User: The target is an HPr family phosphocarrier protein from Eubacteriales: MIKTQVDLRNHNIIGRERAALIASTASRFQSTLTLERDGIVLNLKSMIGLLSQTIPKDGQIWVVADGVDEKDATEAVMKVLQL
The starting antibody Fv is: VH: EVQLVESGGGLVQPGGSLRLSCAASGFTLSDSTIHWVRQAPGKGLEWVAATDIEYGLTTYADSVKGRFTISADTSKNTAYLQMNSLRAEDTAVYYCARRPPGNIPGNEYWGQGTLVTVSS VL: DIQMTQSPSSLSASVGDRVTITCRASQSISPFFAWYQQKPGKAPKLLIYSASSLHSGVPSRFSGSRSGTDFTLTISSLQPEDFATYYCQQDLIYMTFGQGTKVEIK

In silico complex, binder last:
Amino acid sequence: MIKTQVDLRNHNIIGRERAALIASTASRFQSTLTLERDGIVLNLKSMIGLLSQTIPKDGQIWVVADGVDEKDATEAVMKVLQL
Amino acid sequence: EVQLVESGGGLVQPGGSLRLSCAASGFTLSDSTIHWVRQAPGKGLEWVAATDIEYGLTTYADSVKGRFTISADTSKNTAYLQMNSLRAEDTAVYYCARRPPGNIPGNEYWGQGTLVTVSS
Amino acid sequence: DIQMTQSPSSLSASVGDRVTITCRASQSISPFFAWYQQKPGKAPKLLIYSASSLHSGVPSRFSGSRSGTDFTLTISSLQPEDFATYYCQQDLIYMTFGQGTKVEIK
């Protein structure tokens, strides 16, 4: 399991196109992938989940990856989250 | 057996339009990413556009944005590339390619290509 | 955009030679890297996926490796049927191909 802090303060609210890119990218990995803050957990593989929640703008959110490809999954998801 | 068959290429004048088809068999189009990749005569491969039907994602290379539209008809298991405002530099063989679902990178299956010639 | 810089653009070699082709990504893309072979008049054919995994039916003389953002395709003993153009490709963010390497048999 890898837990990596991500800073989204300079990013807009996740719209449909960006949510689709994030979910499509995350779904290429076997690992579970979540975005977490203060007990709130968003599934990075769920476009509907991503669209139903406002991503916090502070720098206290985490990408959590757990699985055989968790290192590569973290790297890929961090890139598409910060586009 | 997985197959992709492109069609709809031909000779067209600059400013004209063509619609390419990519007929798929041996898999369900909605569970794959479909890419259009072109190759100008004597040149390398250039990615053009992609659709991920499951997520409703369509993406385009900067060179074709605003002129090309990728779409799919899942009832016919066929992807399309609508090409408008064609230019001489769009002359190429156009391939469709399939990236299977899962974590396998790259395009495992390719069609044979269809030639588009944009010339006066 | 992720740029893929491939070298050399062409090479000539004899049957039995060891051939090495390199590709550099402008940023990290692991594992979304592949090598393709293309023969004249045909569609590209997947050789290597995930930087080093041989696609089904690809001869064992082909191998791929990665060091950071540098990727290498090696043909350990070149055969006449290996005359082709080789492309590297990333598909982490959209898709980008290298410019290709034409391998000519002497």
Where do they meet?

Advisor: On a mostly helical face of the target. The heavy chain (HC) covers Ala20 to Ser27, the light chain (LC) reaches Asp72 to Leu83, and both meet Arg28. Numbering is sequential along each chain, and residues without HC or LC are the target's. All structures here are modelled, so every effect on binding is a prediction.

User: What does HC I104P with LC S28Q+F32Y do?

Advisor: This mutant ranks far lower than the start, with no reliable placement on the target. Originally LC Ser28 hydrogen-bonds to Glu75, LC Phe32 lies against Arg28 and Phe29, and HC Ile104 grazes Arg28. Their individual roles in the drop are unresolved.

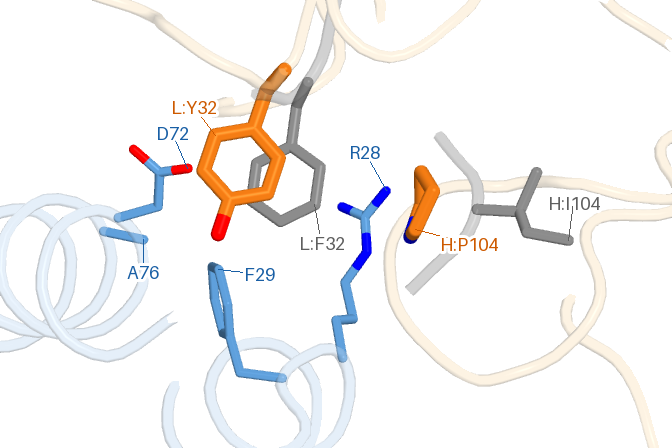
LC F32Y and HC I104P overlaid on the earlier pose near Arg28 and Phe29, with old side chains gray, new ones orange and target residues blue. In every panel, a dashed line is a polar contact in that particular model; some don't hold up in repeat predictions, and the text doesn't count them.

User: And HC D52E with LC S30V+L92W?

Advisor: The modelled interface improves, making this the current lead. HC Glu52 preserves the hydrogen bond to Ser24, and LC Val30 rests on Asp72, which serine only brushed. LC Trp92 trades leucine's Ala76 contact for Thr25 and Val80, keeps Lys79 and hydrogen-bonds to Thr25. Fuller packing may outweigh a lost bond between LC Gln27 and Lys79.

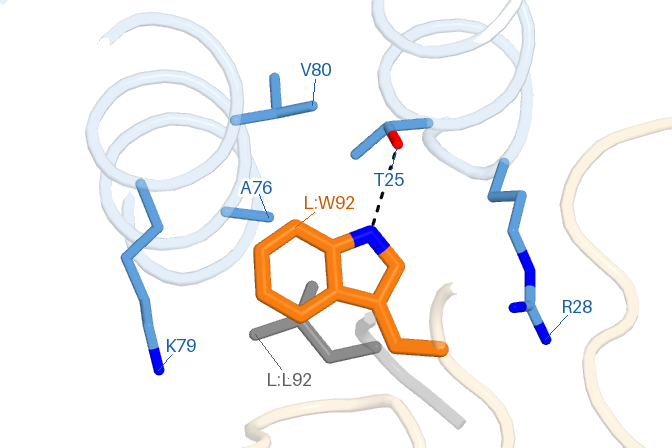
LC L92W beside Thr25, Lys79 and Val80.

User: What about HC Y55F+P105S with LC P31N?

Advisor: It is a better predicted binder and becomes the current lead. HC Phe55 gives up tyrosine's hydrogen bond to Ser27 but packs against Ala23, Ser24, Ser27 and Met47, so the hydroxyl seems dispensable. LC Asn31 hydrogen-bonds to Asp72, whereas proline touched Phe29. HC position 105 stays clear of the target. Elsewhere, HC Ile104 gains a backbone hydrogen bond to Arg28, and LC Val30 reaches Glu75 and Ala76.

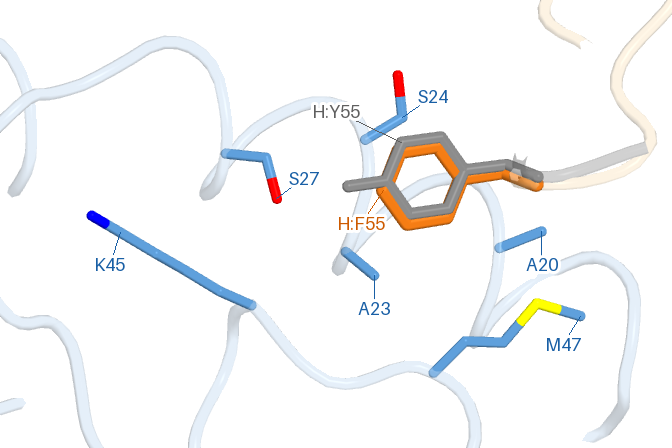
HC Y55F among Ala23, Ser24, Ser27 and Met47.

User: How does HC R99M with LC I29V+F32R+D91F fare?

Advisor: It ranks far lower and finds no dependable pose. HC Arg99 and LC Phe32 both flank Arg28 in the current lead, and LC Asp91 forms a salt bridge with it. Removing that acid while adding a positive charge at LC 32 plausibly makes Arg28 hard to accommodate.

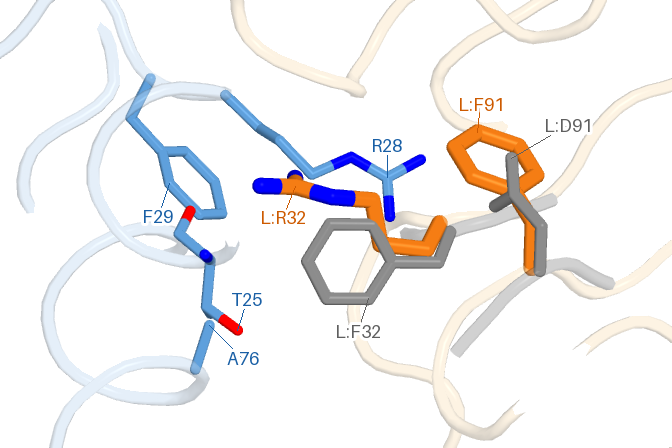
LC F32R+D91F superimposed on the earlier pose near Arg28 and Phe29.

User: And HC L57G+R99K with LC S28H+D91S?

Advisor: A much weaker binder is expected, and its placement is uncertain. Glycine lacks the side chain HC Leu57 lays on Ala20, and serine cannot replace the LC Asp91 salt bridge. The residues contacting Glu75 and Arg28 from LC 28 and HC 99 change too, obscuring the cause.

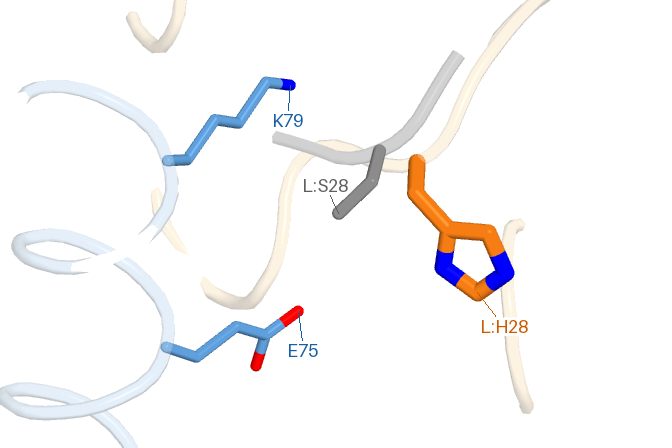
LC S28H overlaid on the earlier pose beside Glu75 and Lys79.

User: What happens with HC I53P+N103G+I104P?

Advisor: The ranking is essentially unchanged, so the current lead stays. HC position 53 remains off the interface, and HC 103 still just skims Arg28. HC Pro104 loses isoleucine's backbone bond to Arg28 and its Phe29 contact, suggesting neither is essential.

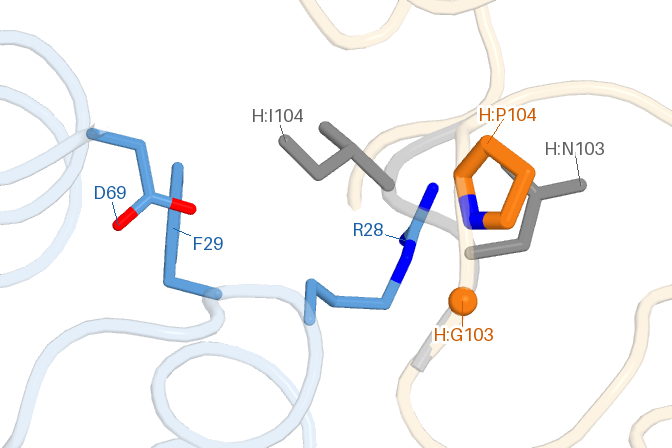
HC N103G+I104P near Arg28 and Phe29.

User: How about HC L57W+I104L with LC S28N+N31Y?

Advisor: This is a far poorer predicted binder, without a trustworthy pose. The edits replace the hydrogen-bond partners of Glu75 and Asp72, LC Ser28 and LC Asn31, and put a bulky ring where HC Leu57 meets Ala20. Lost bonds or crowding could be responsible.

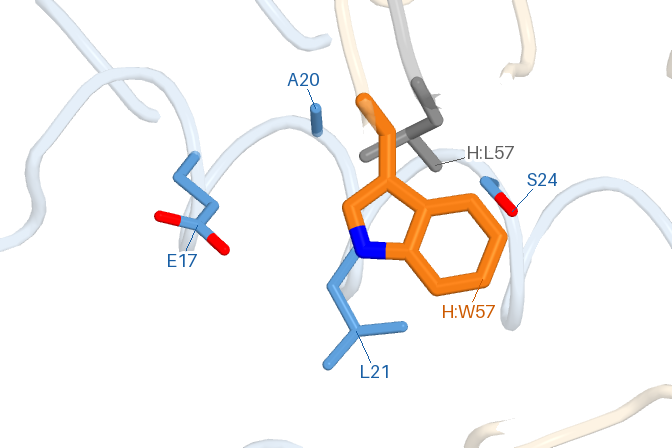
HC L57W near Glu17, Ala20 and Leu21.

User: And HC F55L+G102N with LC N31Y?

Advisor: The modelled interface deteriorates. HC Leu55 retains only Ser24 from the patch phenylalanine covered, and LC Tyr31 touches Asp72 without asparagine's hydrogen bond. LC Val30 also loses Asp72, and LC Trp92 loses Lys79. A new contact between HC Asn102 and Gln30 apparently cannot compensate.

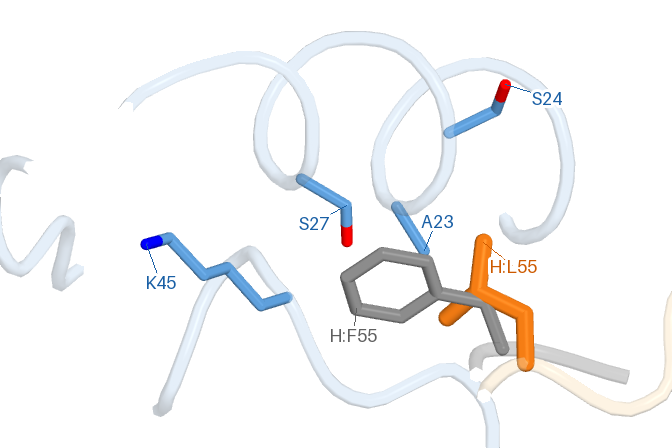
HC F55L near Ala23, Ser24 and Ser27, with the old binder overlaid on the new pose.

User: What does HC F55Y with LC V30S+W92N give?

Advisor: It ranks far lower, with no settled pose. Two edits restore starting residues, while small, polar asparagine replaces the LC Trp92 ring against Thr25, Lys79 and Val80. With LC Val30 also gone, the loss of nonpolar surface is a likely cause.

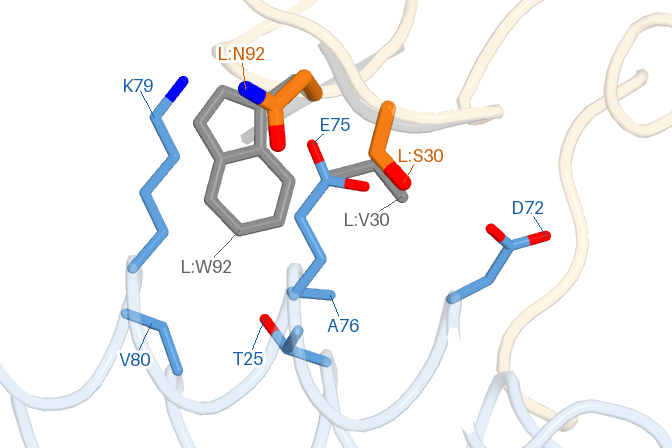
LC V30S+W92N superimposed on the earlier pose near Thr25, Asp72 and Lys79.

User: And HC S105G with LC F32W+D91N?

Advisor: The modelled interface deteriorates sharply. LC Trp32 keeps phenylalanine's contacts and adds Thr25, but neutral LC Asn91 retains only the backbone hydrogen bond to Arg28, losing the salt bridge. HC Arg99 and HC Ile104 also lose their hold on Arg28. The missing charge is a plausible culprit, though the larger ring may contribute.

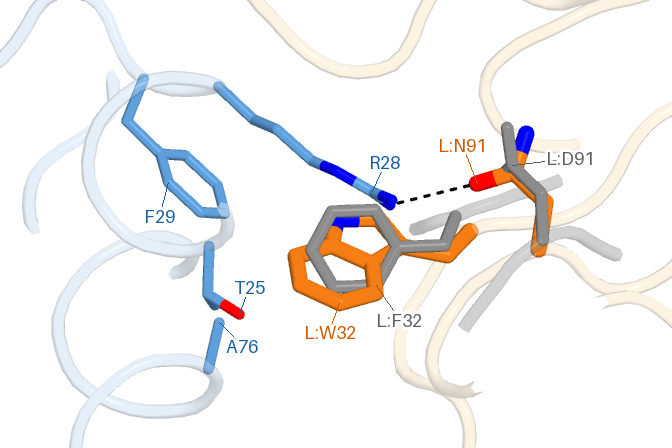
LC F32W+D91N around Thr25, Arg28 and Phe29.

User: What about LC V30T+F32Q+W92Y?

Advisor: It is expected to be a much weaker binder and cannot be placed reliably. Each edit adds polarity where the current lead packs: LC Val30 against Asp72, LC Phe32 against Arg28 and Phe29, and LC Trp92 against Val80. Burying those polar groups may be costly.

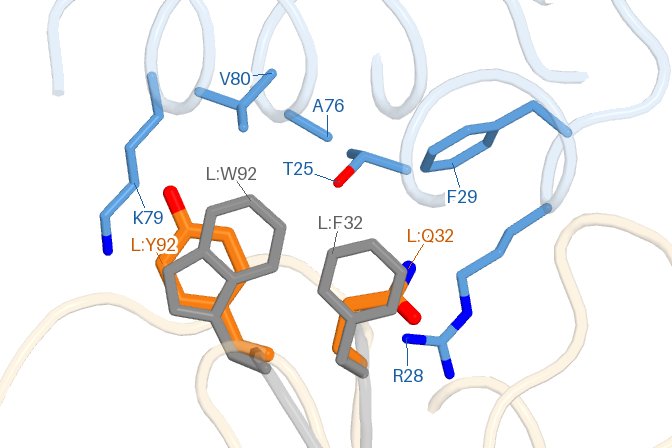
LC F32Q+W92Y overlaid on the earlier pose near Arg28, Phe29 and Val80.

User: And LC F32Q+W92Y with HC R99F?

Advisor: This also ranks far lower, again without a credible pose. Removing HC Arg99 should relieve repulsion with Arg28, yet brings no rescue. Suspicion falls on the shared LC pair, which alters packing around Phe29 and Lys79.

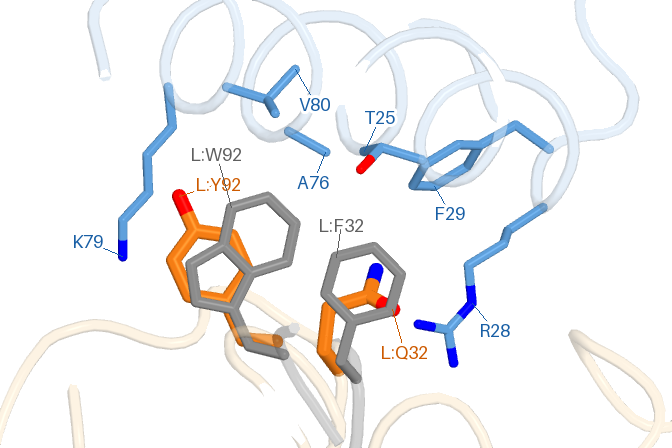
LC F32Q+W92Y superimposed on the earlier pose near Thr25, Phe29 and Lys79.

User: How does LC I29V+N31Q+I93V do?

Advisor: It is a poorer predicted binder. The longer LC Gln31 touches Asp72 but loses the hydrogen bond, and the shorter LC Val93 no longer reaches Leu21. LC position 29 makes no lasting contact either way. Side-chain length appears to matter here.

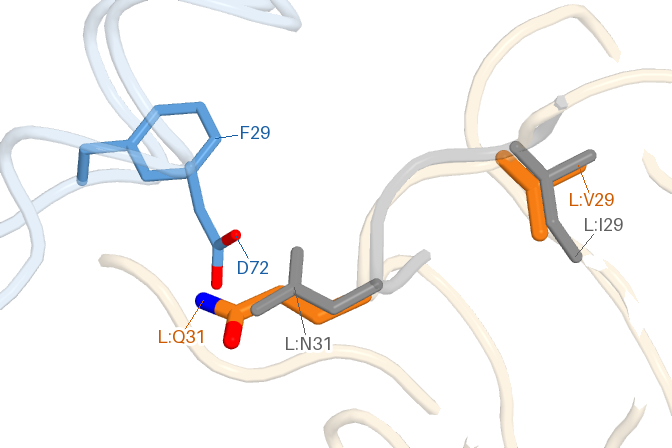
LC I29V+N31Q near Phe29 and Asp72.

User: And HC G102A with LC H55Q+W92I+Y94G?

Advisor: It ranks higher and becomes the current lead. LC Ile92 sits against Ala76 and Lys79, giving up tryptophan's Thr25 and Val80 contacts, while LC Ile93 shifts from Leu21 to Leu83. The other new residues make no steady contact, so the contacts do not clearly explain the gain.

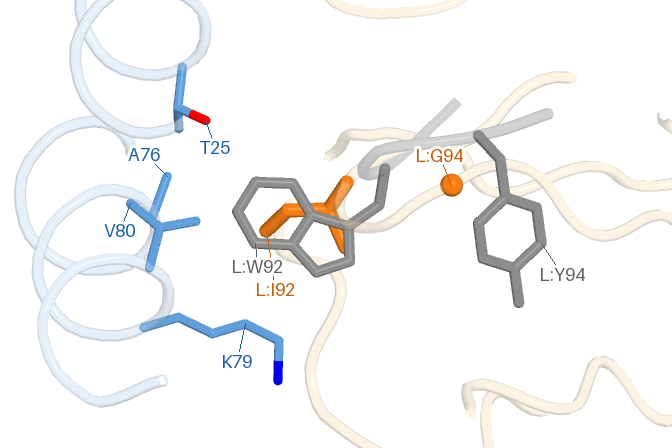
LC W92I+Y94G near Ala76, Lys79 and Val80.

User: What about HC R99A with LC S28N+F32W+I92T?

Advisor: A far weaker binder is expected, with no convincing pose. The edits disturb both flanks of Arg28, replace the LC Ser28 that bonds to Glu75 and Lys79, and bring a hydroxyl to where LC Ile92 meets Ala76. No single edit can be blamed.

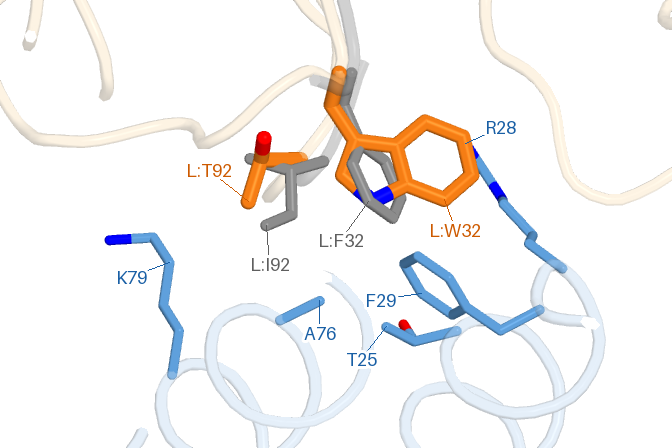
LC F32W+I92T overlaid on the earlier pose near Arg28, Ala76 and Lys79.

User: Which design is best overall?

Advisor: The one carrying HC D52E+Y55F+G102A+P105S and LC S30V+P31N+H55Q+L92I+Y94G: VH: EVQLVESGGGLVQPGGSLRLSCAASGFTLSDSTIHWVRQAPGKGLEWVAATEIEFGLTTYADSVKGRFTISADTSKNTAYLQMNSLRAEDTAVYYCARRPPANISGNEYWGQGTLVTVSS VL: DIQMTQSPSSLSASVGDRVTITCRASQSIVNFFAWYQQKPGKAPKLLIYSASSLQSGVPSRFSGSRSGTDFTLTISSLQPEDFATYYCQQDIIGMTFGQGTKVEIK
It ranks far higher than the start, and its predicted interface is moderately confident.

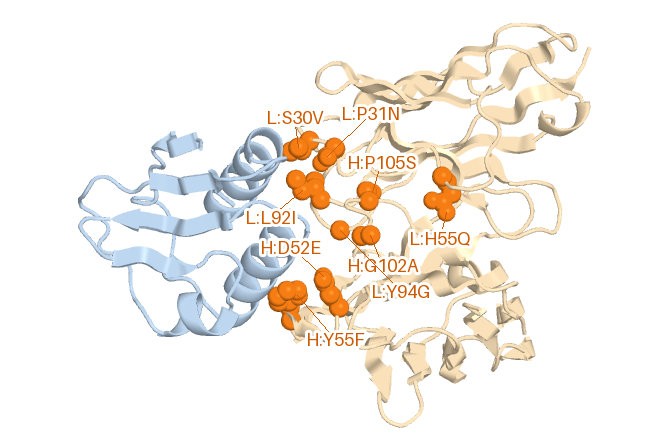
The final complex, with target pale blue, binder pale orange and side chains that differ from the start as orange spheres.

User: What does this target want from a binder?

Advisor: The predictions favor surrounding Arg28 with an acid at LC 91 and phenylalanine at LC 32. HC Arg99 stays beside it despite the like charge. They also favor an aromatic ring at HC 55 over Ala23 and Met47, an acid at HC 52 bonding to Ser24, and leucine at HC 57 on Ala20.

Along Asp72 to Leu83, they favor nonpolar side chains at LC 30, 92 and 93. Polar partners complete that edge: LC Ser28 for Glu75, LC Gln27 for Lys79, and framework LC Arg66, which forms salt bridges with Asp72 and Glu75.

They disfavor neutralizing LC Asp91, replacing LC Phe32, lengthening LC Asn31 or making LC 92 polar. Because edits always come in groups, these preferences remain inferences.